# Tuning a minibinder against an HTH domain-containing protein

Target, an HTH domain-containing protein from Peptostreptococcaceae (possibly a single domain of it): MDEVKIDGDYIEKLLNRLVNDYRMDWKLLSNILGVEANKLKNYKKYQRELFKDFNNWVCWTNKALMLDFISSDSADFRLKAYLKLLVDEYGINPESIAKFSKVNKSDVIKILNGYTDEISTEIKYNISSCIIKLVDIVKS

Starting minibinder, 83 residues: SLKKVLKKKFGLIDPQADIYMKEIESDPELAEQAIKSALEYLIEKGDYEEYEKLKKEVKEGFGEKFAPLLEEMDKKKKKKKKQ

This is the structural model for those sequences.
């Protein structure tokens, strides 16, 4: 399938989707993303200026992507995705996550392997609660 | 390896990282900024093994296109190690 590119057209469509489809307003987005509302509304005009701070540009565009994903991805997908991030990229042992969450290691492993639908809602809730804190801690 | 480092630096899940990697792969200016960002992160964290691995992969994938950047980053790494 054709690639999704994070270019000026993609960013403008994303930002307009957040306002028009998800009923956010530009002032709220400005505060959340840390970018002036005028520059968000007219992103393509300002994109070269905004690119100059690459780290900041990734940070705020990723926040916009995450807002879009809340509405478009499933809870099970999101649970697996962040669990994999913690384990695969940050190196947190699945057994440690299980102990923090007060669940069995096998439950964590099943989610990592894509068998999330085999796990009770209570267990998913416990793991999700743990993940919220762990992601916040490791992203420092 | 670039994707992996950026995922760790910015806390990106795979769908997010894939979007950035596609743009990086098609835009040399973005690629340079992304490589710089990743190498600076690895220097800050003291992960010199991954630093050398990423440098090697950049040379293999882009040849000498980013040689001035890699020289700049090597100087920064050298300064940091002296600390």
């Amino acid at each position: 399938m054709d690639e999704v590119k994070i270019d000026g057209d993609y960013i403008e469509k994303l930002l307009n989707r957040l306002v028009n489809d998800y009923r956010m307003d530009w002032k709220l987005l400005s505060n959340i993303l840390g970018v002036e509302a005028n520059k968000l509304k007219n992103y393509k005009k300002y994109q070269r200026e905004l690119f100059k701070d690459f780290n900041n540009w990734v940070c705020w565009t990723n926040k916009a992507l995450m807002l879009d994903f809340i509405s478009s991805d499933s809870a099970d997908f999101r649970l697996k995705a962040y669990l994999k991030l913690l384990v695969d990229e940050y190196g947190i042992n699945p057994e440690s996550i299980a102990k923090f969450s007060k669940v069995n290691k096998s439950d964590v492993i099943k989610i990592l392997n894509g068998y999330t639908d085999e796990i009770s809602t209570e267990i998913k809730y416990n793991i999700s609660s743990c993940i919220i804190k762990l992601v916040d801690i490791v992203k420092s | 390896s670039l994707k992996k480092v950026l995922k760790k630096k910015f806390g990106l899940i795979d769908p997010q990282a894939d979007i950035y990697m596609k743009e990086i792969e098609s835009d040399p200016e973005l690629a340079e900024q992304a490589i710089k960002s990743a190498l600076e992160y690895l220097i800050e964290k003291g992960d010199y093994e991954e630093y050398e691995k990423l440098k090697k992969e950049v040379k293999e994938g882009f040849g000498e296109k980013f040689a001035p950047l890699l020289e700049e980053m090597d100087k920064k790494k050298k300064k940091k190690k002296k600390q």

The site is mostly helical, with a loop near the target's N-terminus along one side. The binder's first helix reaches target N55, V58, E89 and Y90, and the loop after it meets N62, A81, Y82 and L85. Its second helix runs from target F69 past W57 to the N-terminal loop, and its third lies over F54.

All structures and binding outcomes here are computational predictions, not measured results. Each design makes one change to the binder and is compared with the best design so far.

## 1. P15E

Binder P15, in the second helix, rests against target F69 and F77. Our model estimates that P15E leaves binding about the same, so proline stays.

Glutamate touches both rings but brings its negative charge near target D73. Elsewhere, binder Q16 gains a hydrogen bond to target N62. These effects may offset each other.

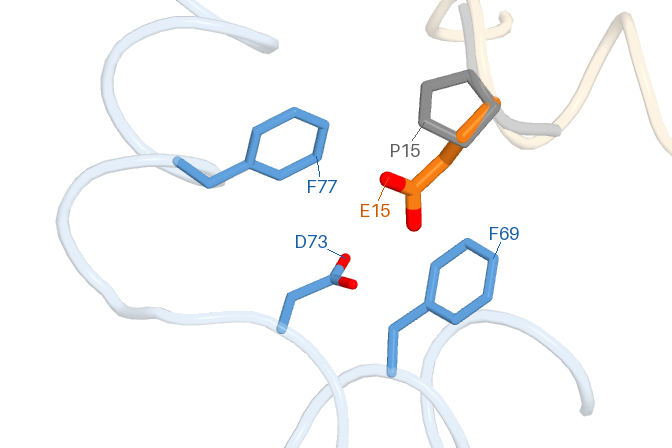
P15E with target F69, D73 and F77, showing the old side chain in gray, the new one in orange and target residues in blue. Throughout, dashed lines are the polar contacts of just the one model drawn; the discussion ignores those that don't recur across predictions.

## 2. S26K

Binder S26, at the end of the second helix, only grazes target K5. Predicted affinity after S26K stands level with that of the best design so far, and serine is retained.

The lysine puts two positive charges close together. Both side chains are flexible, so they can probably ease apart at little cost.

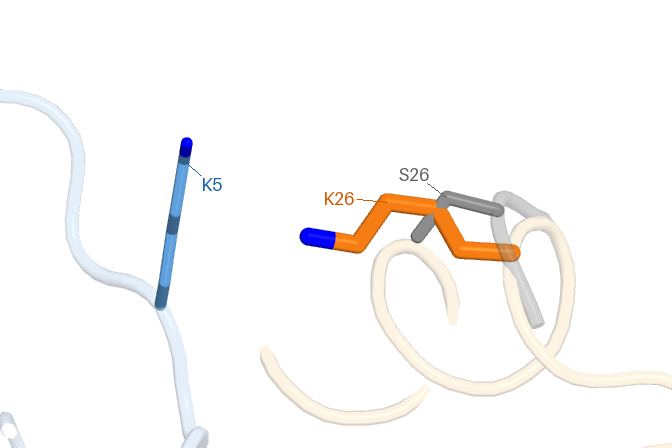
S26K with target K5.

## 3. E29N

In the third helix, binder E29 forms a salt bridge with target R48. On the prediction, I'd call E29N neutral for binding, and it is not adopted.

Asparagine makes no lasting contact with the target. The bridge therefore seems to be worth little, as is common when water competes for both charges.

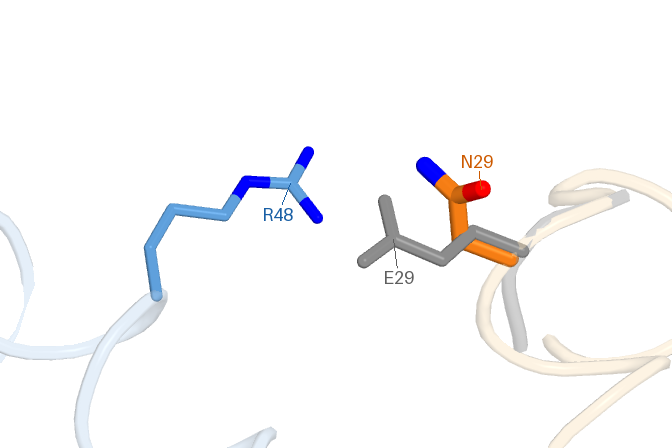
E29N with target R48.

## 4. Y20K

Binder Y20, in the second helix, nestles among target I6, W57, V58 and L65. It also hydrogen-bonds to T61 and to the backbone of V58 and N62. The model suggests that Y20K leaves affinity lower than before, so tyrosine stays.

Lysine keeps target W57, V58 and the T61 bond, but loses I6, L65 and the backbone bonds. Binder K4 and K8 also let go of target E89 and Y90. A slim, charged chain is probably a poor filler for this largely nonpolar pocket.

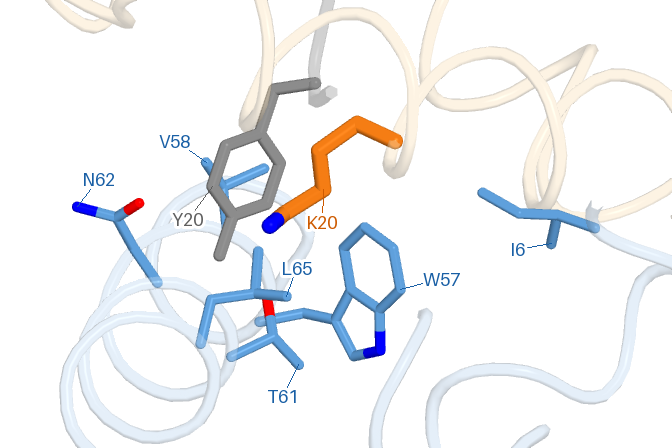
Y20K with target I6, W57, V58, T61, N62 and L65.

## 5. K4R

Binder K4, in the first helix, pairs with the negative charge of target E89. Our model estimates that K4R makes no real difference to binding, and lysine remains.

Arginine forms the same salt bridge, so either positive side chain appears to serve.

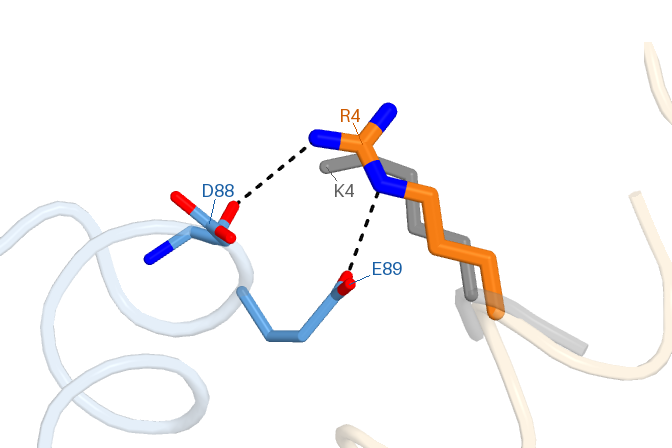
K4R with target D88 and E89.

## 6. Q33Y

Binder Q33, in the third helix, leans on target F54. Predicted affinity after Q33Y stands far above that of the starting design. This becomes the best design so far, and Y33 is carried forward.

Tyrosine keeps target F54 and also reaches F51 and K52. Its broad ring likely covers the two phenylalanines and the lysine's hydrocarbon stem, burying nonpolar surface that glutamine leaves open.

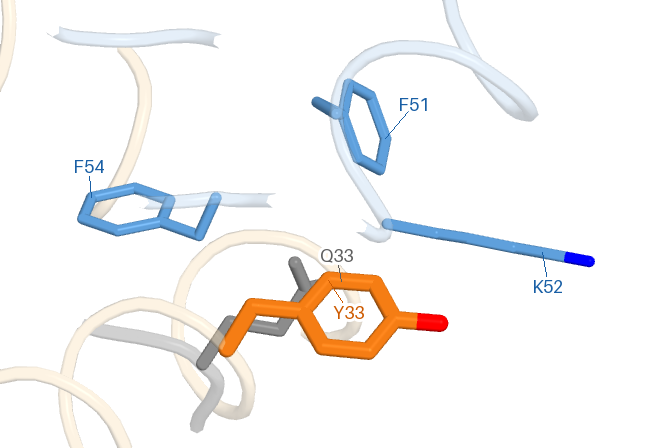
Q33Y with target F51, K52 and F54.

## 7. Y33W

Binder Y33 now lies against target F51, K52 and F54. Going by the model, I'd call Y33W a loser for binding, so tyrosine keeps its place.

Tryptophan touches the same residues, and the contacts alone do not explain the drop. Its larger double ring may simply fit less comfortably.

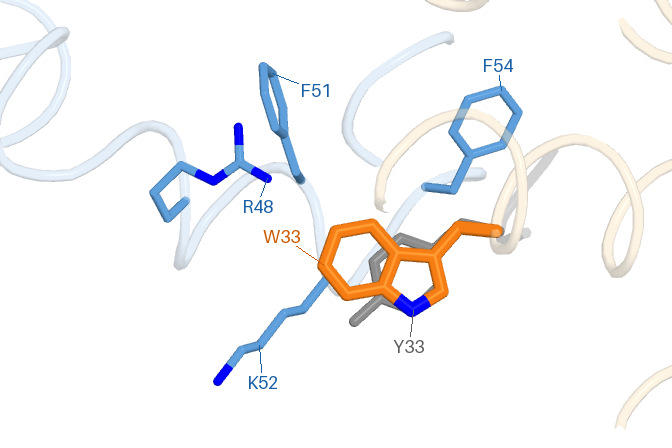
Y33W with target R48, F51, K52 and F54.

## 8. F10L

Binder F10, in the first helix, sits against target F54, N55, V58 and C59. The model suggests that F10L leaves affinity far lower than before, and the change is dropped.

Leucine holds target N55 and V58 but loses F54 and C59. Other binder residues pick up contacts, including I24 with target F54, while Y20 loses target L65. Being hydrophobic is apparently not enough here, and the ring's reach and flat shape probably matter.

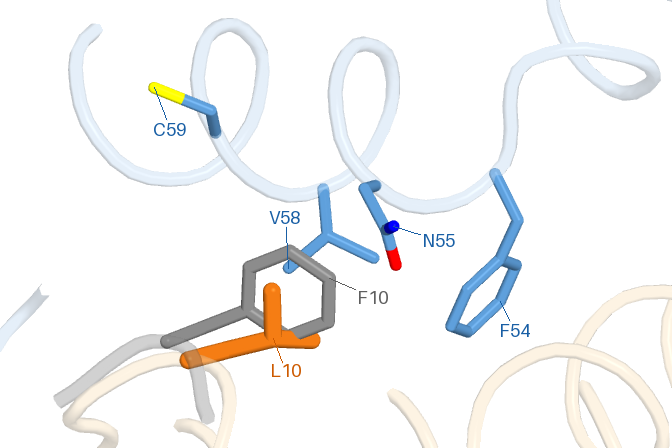
F10L with target F54, N55, V58 and C59.

## 9. L12Y

Binder L12, in the loop between the first two helices, touches target N62. Our model estimates that L12Y sharply diminishes binding, so leucine stays.

The model cannot place this design on the target reliably, which leaves no new contacts to interpret. The loop may lack room for a ring, but that is a guess.

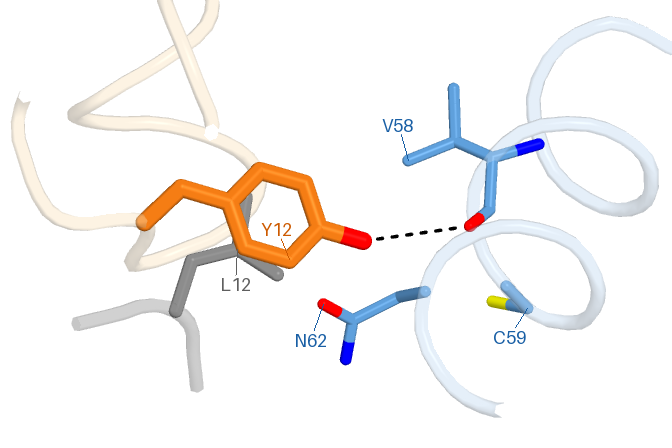
L12Y with target V58, C59 and N62.

## 10. Q16H

Binder Q16, early in the second helix, contacts target F69. Predicted affinity after Q16H stands above that of the best design so far. H16 is carried forward alongside Y33.

Histidine keeps target F69, adds L65 and M66, and hydrogen-bonds to N62. A compact ring with polar nitrogens plausibly suits this nonpolar patch with an amide beside it. Binder I19 also gains contact with target K5 and a backbone-to-backbone hydrogen bond with I6, although binder E23 again sits near the like charge of target D7, as it does in the starting design.

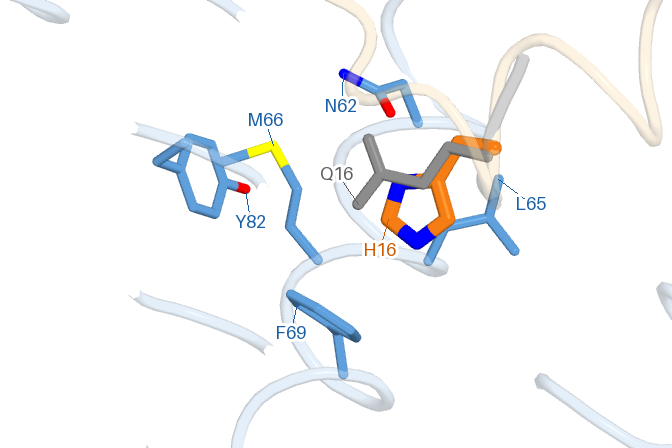
Q16H with target N62, L65, M66, F69 and Y82.

## 11. K8R

Binder K8, in the first helix, lies along target Y90 and hydrogen-bonds to it through the backbone. As modelled, I'd call K8R neutral for binding, and it is not kept.

Arginine preserves both interactions. That makes sense if the site needs only the backbone and a long side chain to lay against the ring.

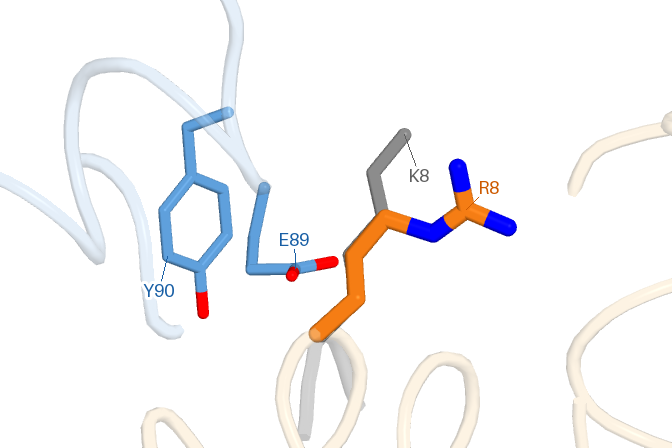
K8R with target E89 and Y90.

## 12. Y20F

Binder Y20 sits among target I6, W57, V58 and L65, with hydrogen bonds to T61 and the backbone of V58 and N62. Y20F removes just its hydroxyl. The model suggests that this lowers affinity, so tyrosine remains.

Phenylalanine touches target W57, V58, T61, N62 and L65, but loses I6 and the hydrogen bonds. Binder I19 and K22 also loosen their hold on the target's N-terminal loop. The hydroxyl likely anchors the ring and helps seat the helix.

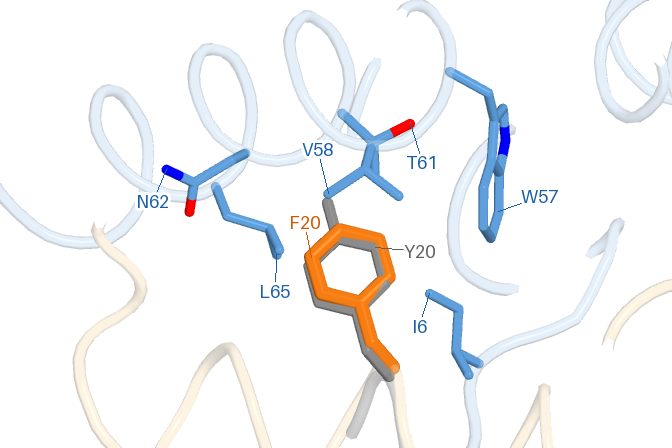
Y20F with target I6, W57, V58, T61, N62 and L65.

## 13. E23L

Binder E23, in the second helix, touches target I6 and D7, close to the aspartate's negative charge. Our model estimates that E23L weakens binding, and glutamate is retained.

Leucine removes the like-charge pairing and contacts target I6 and I11. However, binder I19 loses target V4, K5 and its backbone bond with I6. Disturbing that loop may cost more than relieving the repulsion gains.

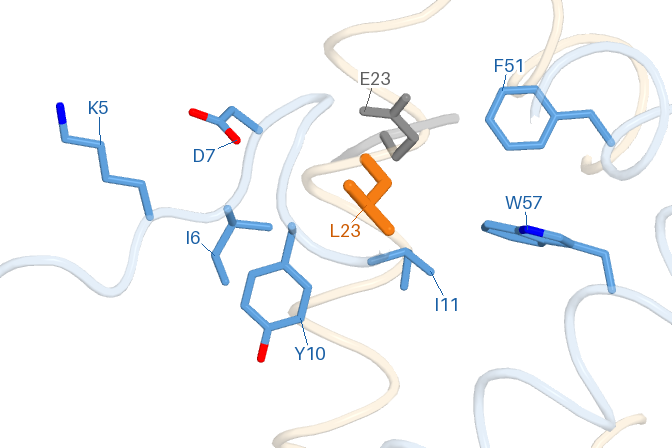
E23L with target K5, I6, D7, Y10, I11, F51 and W57.

## 14. Y20M

Binder Y20 offers a ring to the pocket around target W57 and V58, along with hydrogen bonds to T61 and the nearby backbone. Predicted affinity after Y20M falls below that of the best design so far, which is unchanged.

Methionine touches target W57, V58, T61 and N62 but loses I6, L65 and the hydrogen bonds. Like lysine and phenylalanine, it neither reaches I6 nor bonds to the target's backbone. The pocket seems to want ring and hydroxyl together.

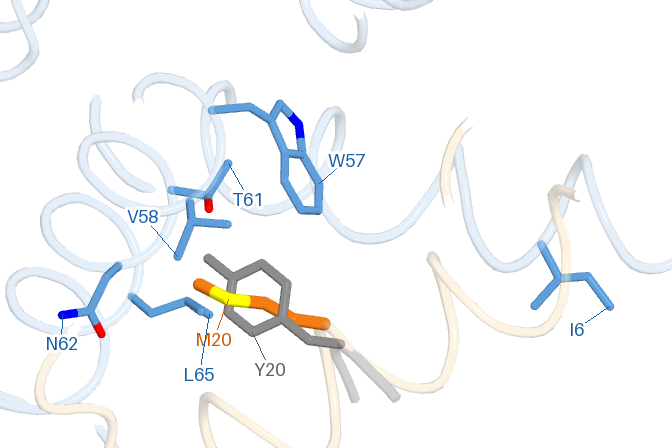
Y20M with target I6, W57, V58, T61, N62 and L65.

## 15. S26E

Binder S26 makes only glancing contact with target K5. From the prediction, I'd call S26E neutral for binding, so serine stays.

Glutamate rests against target K5 and forms a salt bridge with it. Since neither charge at this position shifts the outcome, it is probably too exposed to matter much.

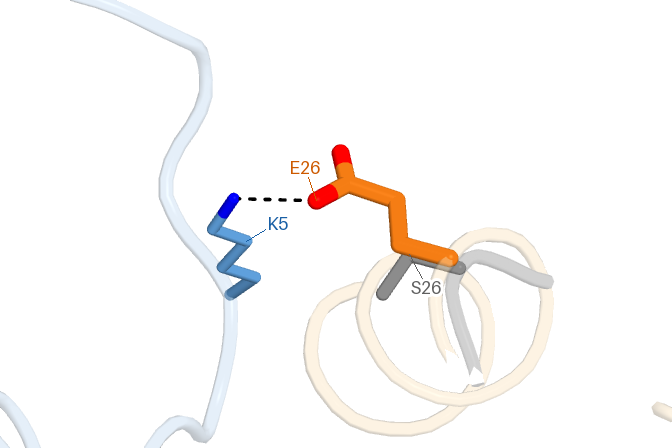
S26E with target K5.

## 16. I19N

Binder I19, in the second helix, contacts target V4, K5, I6, Y10 and L65, and shares a backbone hydrogen bond with I6. The model suggests that I19N leaves affinity much lower than before, and isoleucine is kept.

Asparagine still touches target V4 and I6 and bonds to the V4 backbone, but the other interactions disappear. Binder I13, H16 and K22 each lose a contact too. Isoleucine likely acts as a nonpolar wedge between the target's loop and helices, a job an amide does poorly.

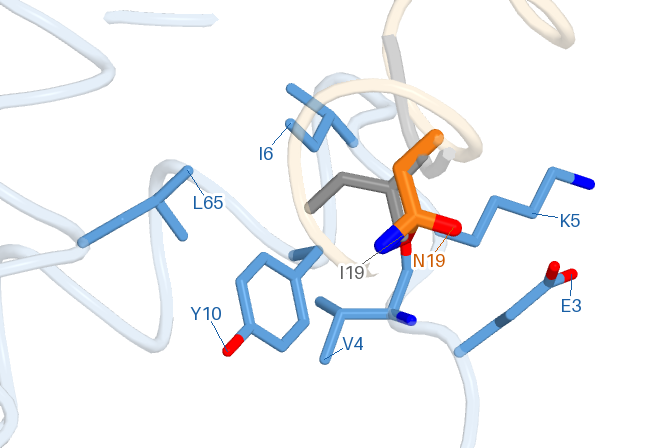
I19N with target E3, V4, K5, I6, Y10 and L65.

## 17. K9M

Binder K9, in the first helix, hydrogen-bonds to target N55. Our model estimates that K9M greatly diminishes binding, so lysine remains.

Methionine has no amino group to donate that bond and only brushes target N55. Binder I13 also loses target F69 and L85, and I19 loses V4. The bond may help set the binder's overall position.

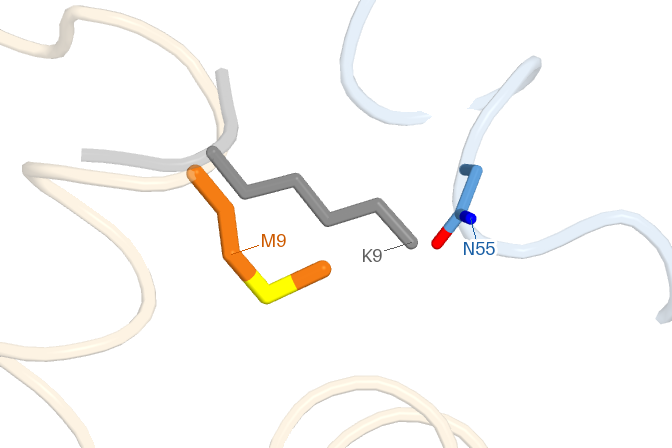
K9M with target N55.

## 18. S37T

Binder S37, in the third helix, touches target F54 and hydrogen-bonds to N55. Predicted affinity after S37T stands far below that of the best design so far, and serine stays.

Threonine keeps the F54 contact but loses the bond to target N55, as does binder K9. Binder I19 also loses target L65 and its backbone bond with I6. The extra methyl group probably crowds the spot and turns the hydroxyl away.

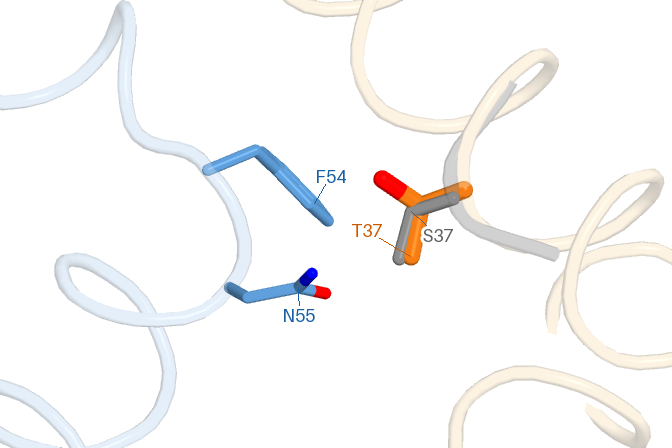
S37T with target F54 and N55.

## The resulting design

The best design overall carries Q33Y/Q16H. It is predicted to bind far better than the start, and the model is confident in its interface.

Final sequence: SLKKVLKKKFGLIDPHADIYMKEIESDPELAEYAIKSALEYLIEKGDYEEYEKLKKEVKEGFGEKFAPLLEEMDKKKKKKKKQ

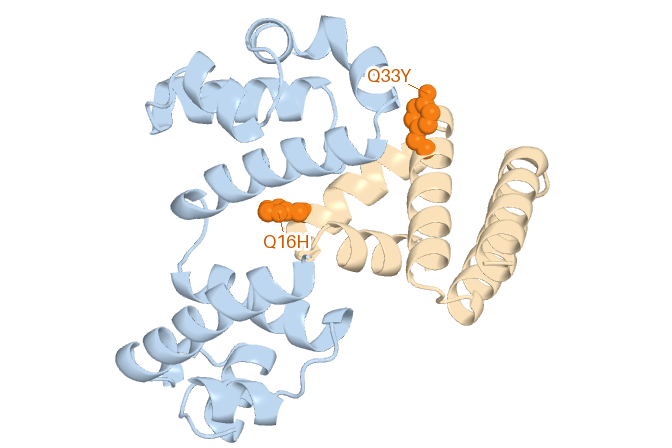
The final complex, with the target in pale blue, the binder in pale orange and the side chains that differ from the start as orange spheres.

## What this target wants

The predictions favor rings matched to each patch. Binder position 33 prefers tyrosine over target F51, K52 and F54, and position 10 prefers phenylalanine beside F54, V58 and C59. Position 16 does well with histidine, which combines contact with target L65, M66 and F69 with a bond to N62. Position 20 needs tyrosine's ring and hydroxyl in the pocket around target W57 and T61.

They also favor isoleucine at 19 against the target's N-terminal loop, glutamate over leucine at 23, and lysine at 9 and serine at 37 as hydrogen-bond partners for target N55.

The changes tried at binder positions 4, 8, 15, 26 and 29 have little predicted effect, even when a salt bridge is made or broken. The model argues against extra bulk at 12, 33 and 37, a smaller side chain at 10, a polar one at 19, and giving up the hydrogen bonds at 9, 20 or 37.